# Reshaping a nanobody against an archaeal CoA transferase

Our target is a CoA transferase from Archaea: MPYRAFQAADGEVAIAVGSDAQWAKLVAALELTLPEDAEWSTNPSRVTDRVRVETCVAKAVAPLTRAEVEARLVGVPCAPVNRILEALDDAQAKATGARIETDGVPHVASPHRFHT

Our starting nanobody, numbered sequentially along the chain, is: QVQLQESGGGLVQAGGSLRLSCAASGSDFIFLLMGWYRQAPGKLRELVAAITIFGRTVYADSVKGRFTISRDNAKNTVYLQMNSLKAEDTAVYYCNAAQFPGGGEYDYWGQGTQVTVSS

This is the structural model for those sequences.
């Protein structure tokens, strides 16, 4: 954790911390001022103190644009919420048959780009 | 390297239920978007359901009200509960997971699990 949307200056940004290494990157990139008694180096410790952790991150994100947050959080999953929802809407359009299958080329892992 | 492993497929009678699971391994990324696709013989692969990291969902019209997608972000796992199964649900079901930033619509795919619904 955190795994949630935060309010930036120009809209919401989703941030997903999947490891303690990603947390350390977030702390450095957002220049977090941690409480002196904060012991947030592990995910269980952050979950135990969830409210203070999320408040600390929210305070740092609030004055930044979503683009500034993305630019800082290299190596931490992060995207504007509207971009994630647009990707979901594209998936919904394909589910209803509103979009043509793009290239139809199957791939072993990822030979060409196309669908979420 | 990231691997997606599906499980829970099999043979089931019409009207029955199955629960599919897909666990991601080989990376510490939590995916911003995960989903299930299916492909029946002679048909194109189609989206069944997708879910965002914050729980927003979409469903194909053909499965709405019968299927439920969910995820466990701590386990990096996505589930598909399939109820009231019909013969037309017979297909290979594929797990999909996408990283952002990058907008990778097909970043990672599982090997697929067979679901067969008998009349």
């Amino acid at each position: 954790m955190p795994y949630r949307a935060f309010q930036a200056a120009d809209g919401e940004v989703a941030i997903a911390v999947g490891s303690d290494a990603q947390w350390a990157k977030l702390v450095a990139a957002l220049e977090l001022t941690l409480p002196e008694d904060a012991e947030w180096s592990t995910n269980p410790s952050r979950v135990t103190d969830r409210v203070r952790v999320e408040t600390c991150v929210a305070k740092a994100v609030a004055p930044l644009t979503r683009a500034e947050v993305e630019a800082r959080l290299v190596g931490v999953p992060c995207a504007p919420v509207n971009r994630i929802l647009e990707a979901l809407d594209d998936a919904q359009a394909k589910a209803t048959g509103a979009r043509i299958e793009t290239d139809g080329v199957p791939h072993v892992a990822s030979p060409h780009r196309f669908h979420t | 390297q990231v691997q997606l492993q599906e499980s829970g497929g099999g043979l089931v009678q019409a009207g029955g239920s199955l629960r599919l699971s897909c666990a991601a391994s080989g990376s510490d990324f939590i995916f911003l978007l995960m989903g299930w696709y299916r492909q029946a013989p002679g048909k194109l692969r189609e989206l069944v359901a997708a879910i965002t990291i914050f729980g927003r969902t979409v469903y194909a019209d053909s499965v709405k009200g019968r299927f439920t997608i969910s995820r466990d972000n701590a386990k990096n796992t996505v589930y598909l509960q399939m109820n009231s199964l019909k013969a037309e649900d017979t297909a290979v079901y594929y797990c999909n997971a996408a990283q952002f930033p990058g907008g990778g619509e097909y970043d990672y795919w599982g090997q697929g699990t067979q679901v067969t619904v008998s009349s």

Every structure here is a computed model, and every outcome is a prediction drawn from those models rather than a measurement.

## Design 1: A50M/V58H

With A50M/V58H in CDR2, the nanobody is predicted to bind worse. Its V58 rests against target L88 and Q92, and its A50 grazes L88. The variant cannot be placed reliably, so crowding by the larger side chains is only a guess. The starting sequence remains our incumbent, the design to beat.

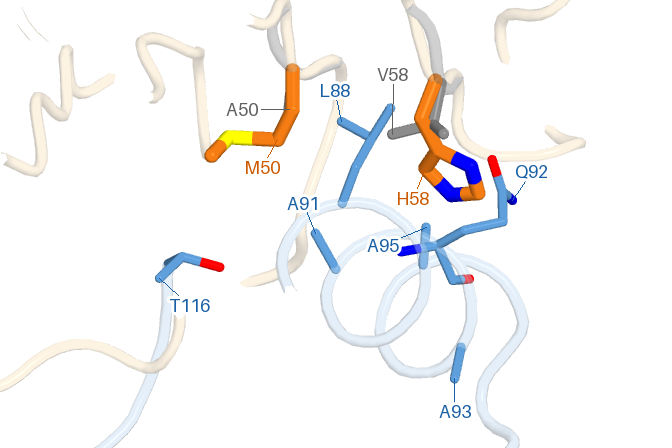
A50M/V58H is laid onto the earlier pose near target L88 and Q92, with old side chains gray, new ones orange and target residues blue. The close-ups each come from a single predicted structure, whose polar contacts are dashed; only those that persist from model to model count as bonds in the text.

## Design 2: L33T/F100V/E105T

L33T/F100V/E105T is predicted to be deleterious. Binder L33 brushes target A87 and L88, binder F100 skims target P77 and C78, and binder E105 has no lasting partner. Trimming hydrophobic side chains may cost those light contacts, but the new pose is too uncertain to tell.

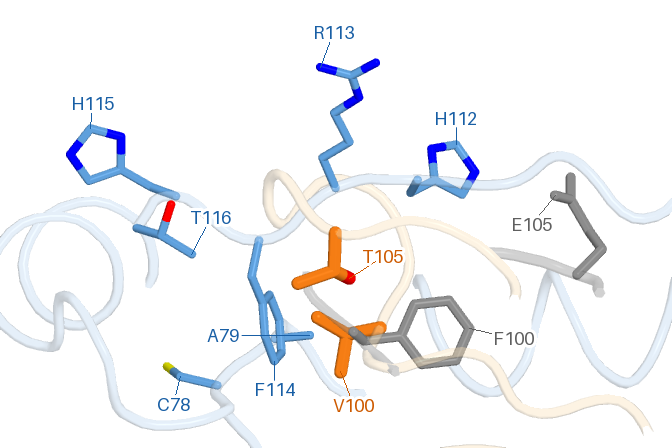
F100V and E105T appear with target C78, A79 and H112 through T116.

## Design 3: D28P/F100L/G102S

D28P/F100L/G102S is expected to give a weaker binder. In CDR1, D28 hydrogen-bonds to target S19 and Q22, which a proline side chain cannot do. That may matter, though we have no dependable pose and cannot separate the swaps.

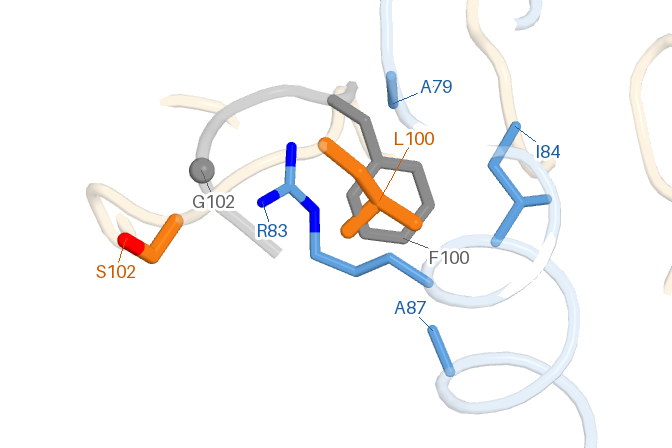
F100L and G102S are shown with target A79, R83, I84 and A87.

## Design 4: L32I

With L32I alone, the modelled interface deteriorates. This CDR1 leucine leans on target I84, whereas the variant finds no convincing placement. The contacts do not explain why so modest a change matters.

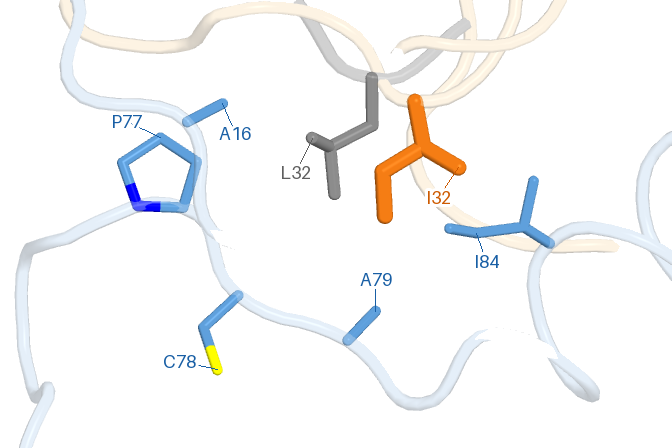
L32I is drawn among target A16, P77, C78, A79 and I84.

## Design 5: D28A/I30P/V58L

The D28A/I30P/V58L design is predicted to bind far worse. Alanine cannot keep the side-chain hydrogen bonds to target S19 and Q22, and proline may distort CDR1 where I30 meets target Y3 and G18. Without a trustworthy pose, both explanations are inferences, and V58L may contribute too.

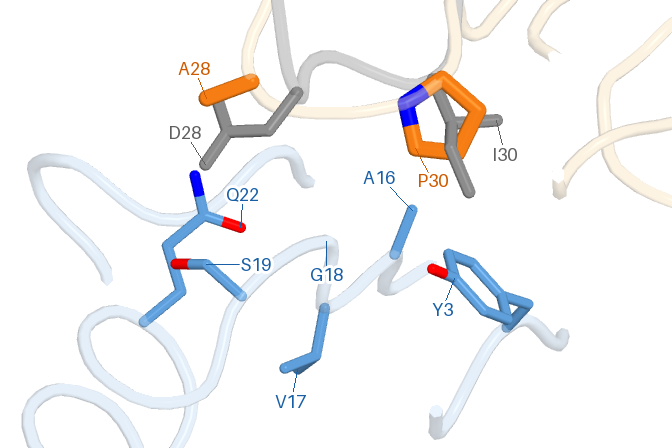
D28A and I30P appear beside target Y3, G18, S19 and Q22.

## Design 6: F54N/Y106R

Under F54N/Y106R, the modelled interface deteriorates sharply. Binder F54 nestles among target A14, V81, I84 and L85, while binder Y106 has no stable contact. The variant's placement is uncertain, but a small, polar asparagine seems a poor match for that hydrophobic patch.

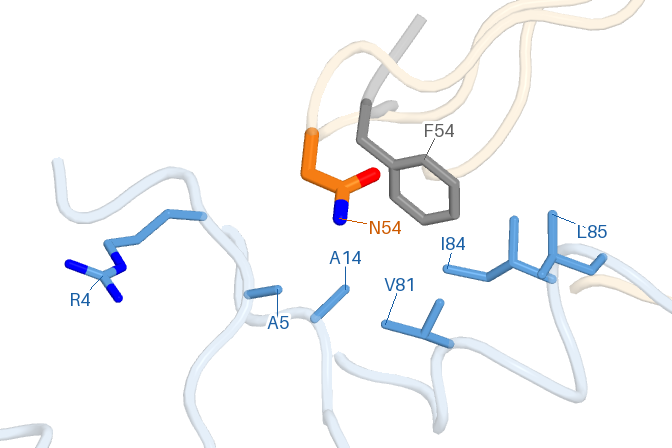
F54N is shown with target A14, V81, I84 and L85.

## Design 7: D28Q/F100Y/G104R

We expect a weaker binder from D28Q/F100Y/G104R. Glutamine can still hydrogen-bond, but it is longer than aspartate and uncharged, so it may suit target S19 and Q22 less well. No clear pose emerges, and the CDR3 swaps could equally be responsible.

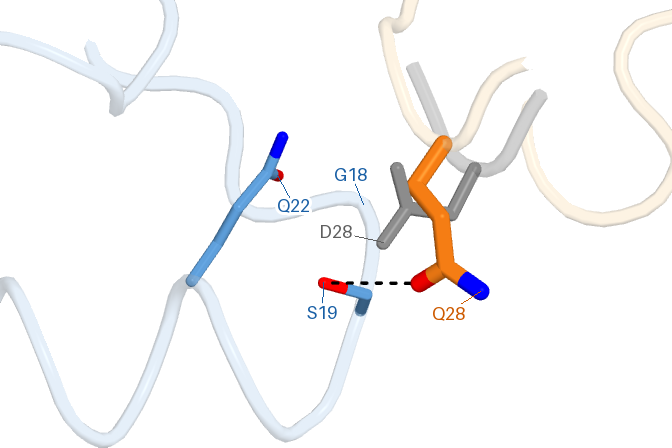
D28Q is drawn beside target G18, S19 and Q22.

## Design 8: Y106R

Y106R on its own is predicted to be beneficial, and it becomes the incumbent. Neither side chain holds a steady contact, so there is no direct explanation. The pose shifts, bringing binder L32 and F100 against target A79 and taking binder I53 off target A16. This also points to F54N as the damaging swap in design 6.

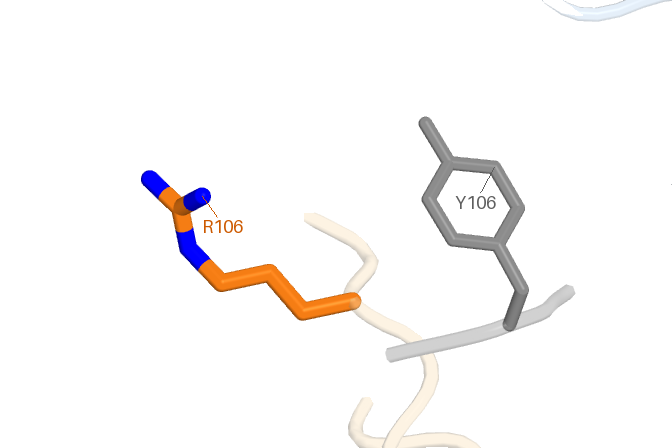
Y106R is shown with the old binder laid onto the new pose and no target residue near enough to draw.

## Design 9: F29D/P101L/R106Y

F29D/P101L/R106Y is expected to make a far stronger binder, and this design, with tyrosine restored at 106, takes over as incumbent. Where binder F29 simply lies against target Q22, D29 hydrogen-bonds to it and keeps the contact with target P77. Binder P101 has no regular partner, but L101 covers target G75, V76 and P77.

The pose moves again. Binder Y106 reaches target F114, and framework Y37 meets target K94 and A95 and bonds to the backbone of A91, although some other contacts go. The new hydrogen bonds and hydrophobic cover plausibly share the credit.

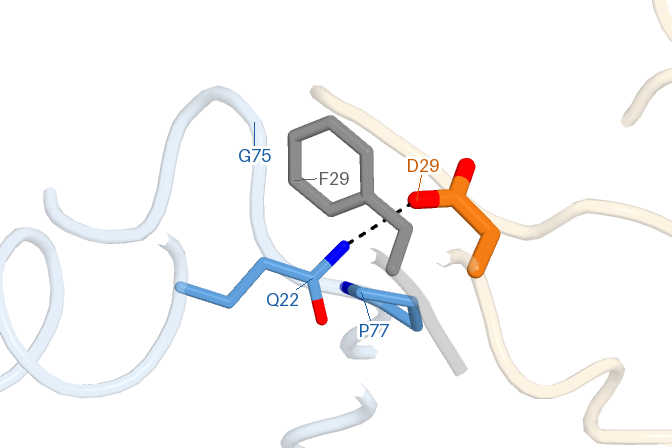
F29D appears with target Q22, G75 and P77.

## Design 10: V58K/Q99L

With V58K/Q99L, the modelled interface improves, and we carry both swaps forward. Binder K58 keeps valine's contact with target L88 and adds a hydrogen bond to the backbone of target D89, as suits a long carbon chain with a polar tip. Binder L99 settles against target P77, where glutamine has no steady hold, and binder I53 gains target Y3. Either swap could drive the gain.

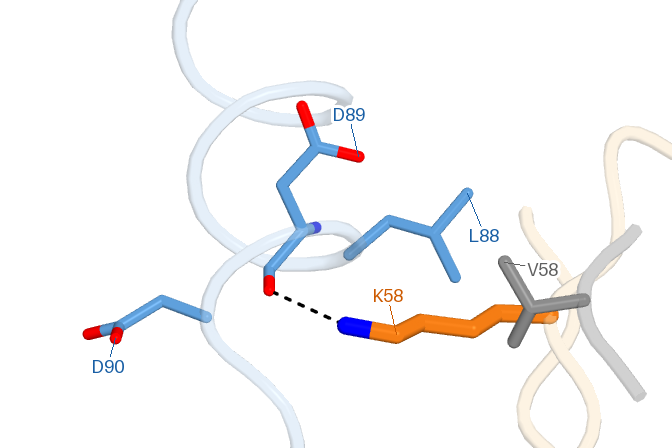
V58K is shown beside target L88, D89 and D90.

## Design 11: L33I/R56I

L33I/R56I is predicted to be strongly deleterious. Binder position 33 trades target L88 for I84, and position 56 loses target L85. Contacts with target Y3, C78 and R83 disappear elsewhere. The pair may disturb the fit along the target's helix, but we cannot blame either swap alone.

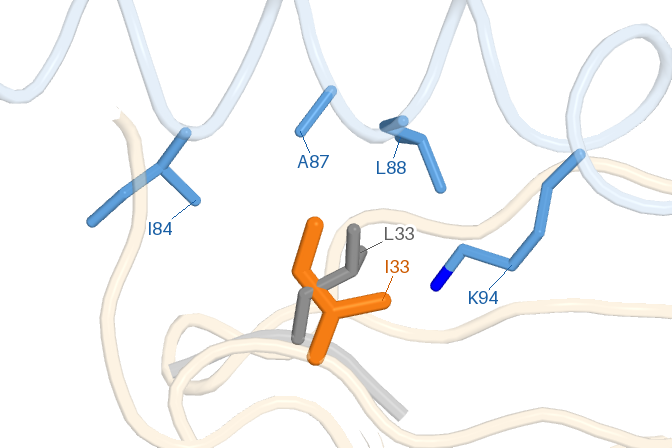
L33I is drawn with target I84, A87, L88 and K94.

## Design 12: N96W/G103W

N96W/G103W is predicted to be neutral, so the incumbent stays. Binder W96 lies against target K94 in place of a hydrogen bond to it. Binder W103 gives up glycine's backbone bond to target R83 and reaches target A67, E70 and A71. Binder E105 also gains a salt bridge to target K94, and gains and losses seem to cancel.

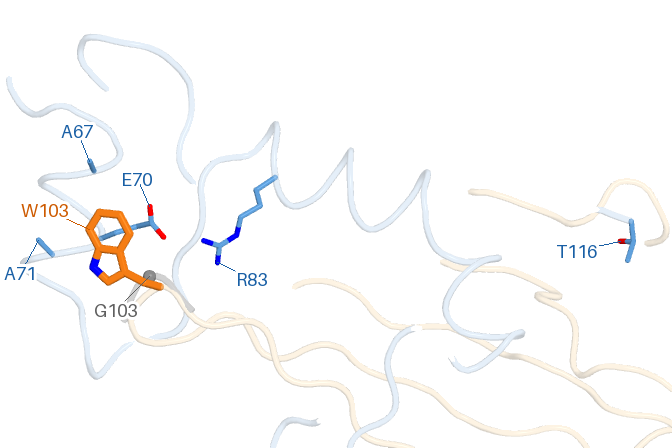
G103W appears with target A67, E70, A71 and R83.

## Design 13: L32Y/G104Y

The L32Y/G104Y design is predicted to bind worse. Binder L32 touches target C78 and I84, while tyrosine spreads further and hydrogen-bonds to the backbones of target A14, P77 and C78. Binder Y104 reaches target H107 and V108, and binder I53 loses target Y3. These richer contacts do not explain the result.

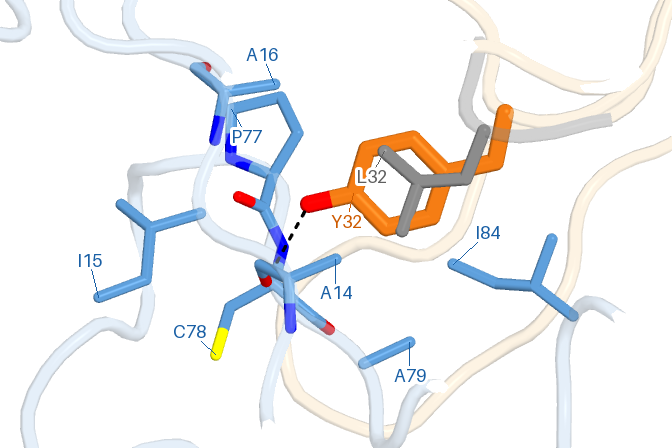
L32Y is shown among target A14, A16, P77, C78 and I84.

## Design 14: L32W

L32W is expected to yield a much weaker binder. Tryptophan keeps leucine's partners and adds target A14, I15, A16 and P77, yet binder I53 again leaves target Y3. Perhaps this site is sensitive to shape, and a large ring fits only at its neighbours' expense.

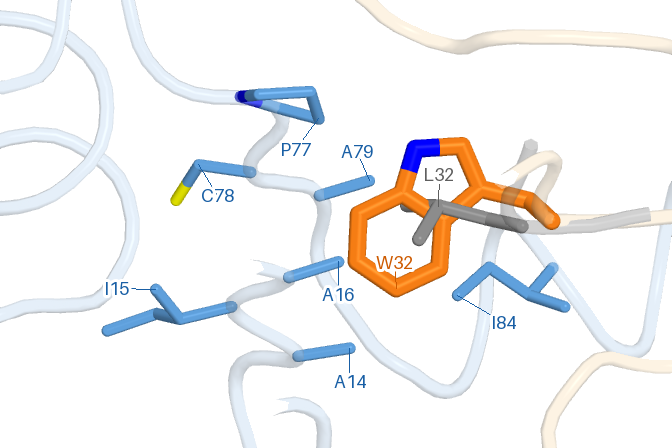
L32W is drawn among target A14, I15, A16, P77, C78 and I84.

## Design 15: R56V

R56V leaves predicted binding about the same, and we keep the incumbent. Valine touches target L85 and L88 just as arginine does, suggesting that carbon contact matters more here than charge.

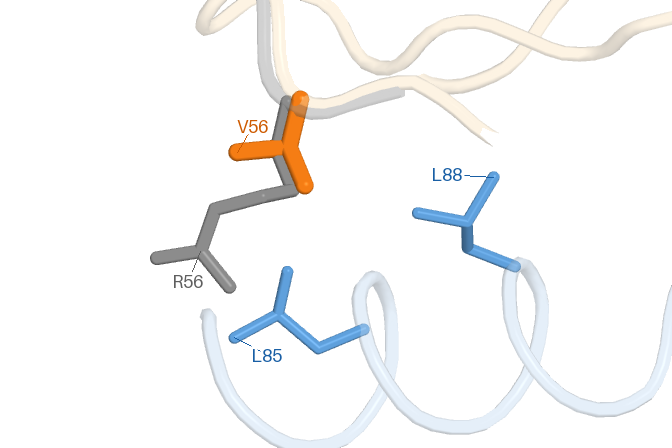
R56V appears beside target L85 and L88.

## Design 16: R56W/G103N

With R56W/G103N, the modelled interface deteriorates. Binder W56 exchanges target L88 for V81, and binder N103 loses the backbone bond to target R83. The pose shifts, pulling binder F54 and F100 off target I84 and binder L99 off target P77. A new salt bridge from binder E105 to target R83 apparently cannot compensate.

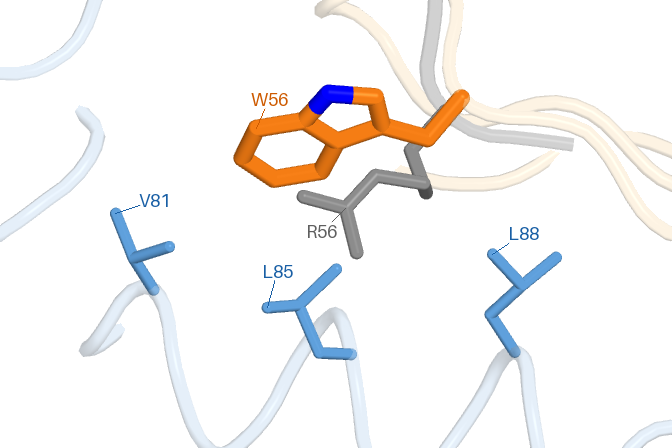
R56W is shown with target V81, L85 and L88.

## Design 17: L32I/L33I/A98I

L32I/L33I/A98I is predicted to be neutral and is not carried forward. Binder I32 retains target C78 and I84, binder I33 retains target A87 and L88 while adding I84, and position 98 still only grazes target K94. Preserved packing may explain the tolerance. Compare designs 4 and 11: the effect of these isoleucines seems to depend on the surrounding sequence.

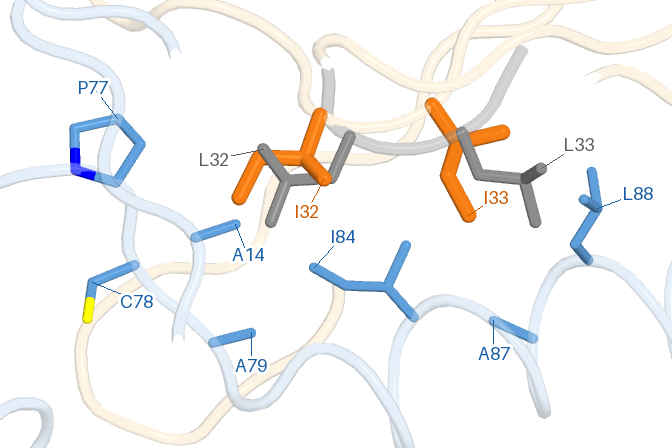
L32I and L33I appear with target C78, I84, A87 and L88.

## Design 18: I30H/F54Y

The I30H/F54Y design is predicted to bind worse. Binder H30 trades target A16 for Y3. Binder Y54 keeps target A14 and V81 but loses A5 and I84, and framework Y37 loses some packing. A hydroxyl may be unwelcome in the hydrophobic patch, although F54Y is not tested alone.

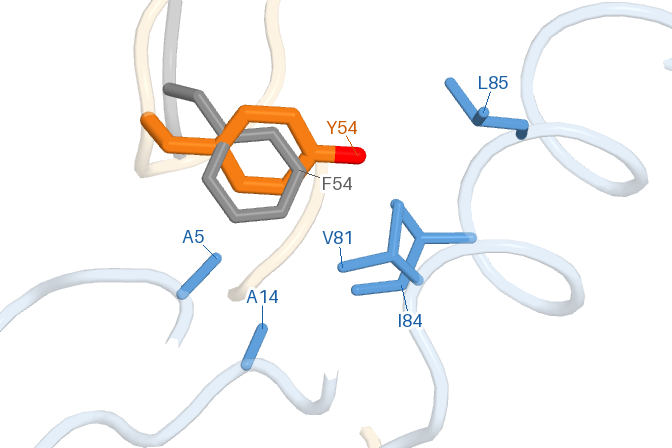
F54Y is drawn with target A5, A14, V81, I84 and L85.

## The final design: F29D/V58K/Q99L/P101L

Design 10 is our best overall. It carries F29D/V58K/Q99L/P101L, has a confidently modelled interface and is predicted to bind far better than the start.

Its sequence is: QVQLQESGGGLVQAGGSLRLSCAASGSDDIFLLMGWYRQAPGKLRELVAAITIFGRTKYADSVKGRFTISRDNAKNTVYLQMNSLKAEDTAVYYCNAALFLGGGEYDYWGQGTQVTVSS

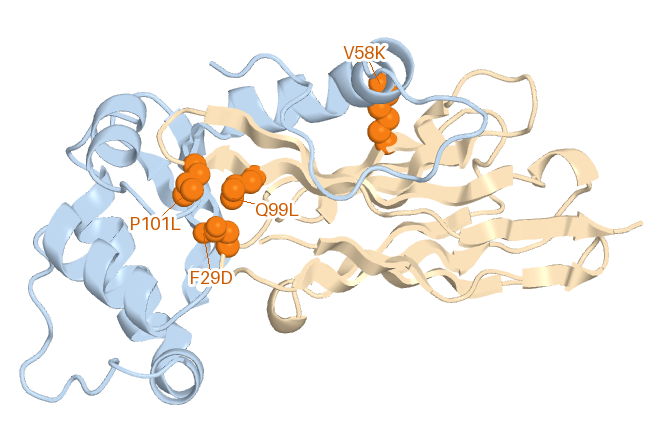
The whole complex shows the target in pale blue and the binder in pale orange, with the F29D/V58K/Q99L/P101L side chains as orange spheres.

So what does this target want? The predictions favor a hydrophobic centre, with binder F54 against target A5, A14, V81 and I84, and binder L32, L33 and T52 along the target surface formed by I84, A87 and L88. Binder position 56 accepts arginine or valine. In CDR3, they favor leucines at 99 and 101 over target P77, flanking binder F100, whose backbone bonds to that of target C78.

Around that centre, they favor polar partners: binder D29 for target Q22, binder K58 for the backbone of target D89, framework Y37 for the backbone of target A91, and binder R45, N96 and D107 for target K94. The retained swaps arrive in groups, so their individual worth remains open.

The predictions argue against polar replacements at binder position 54 and large aromatics at 32, and more tentatively against replacing binder D28 or I30. They favor side chains that fit while preserving their neighbours' contacts over those that merely touch more of the target.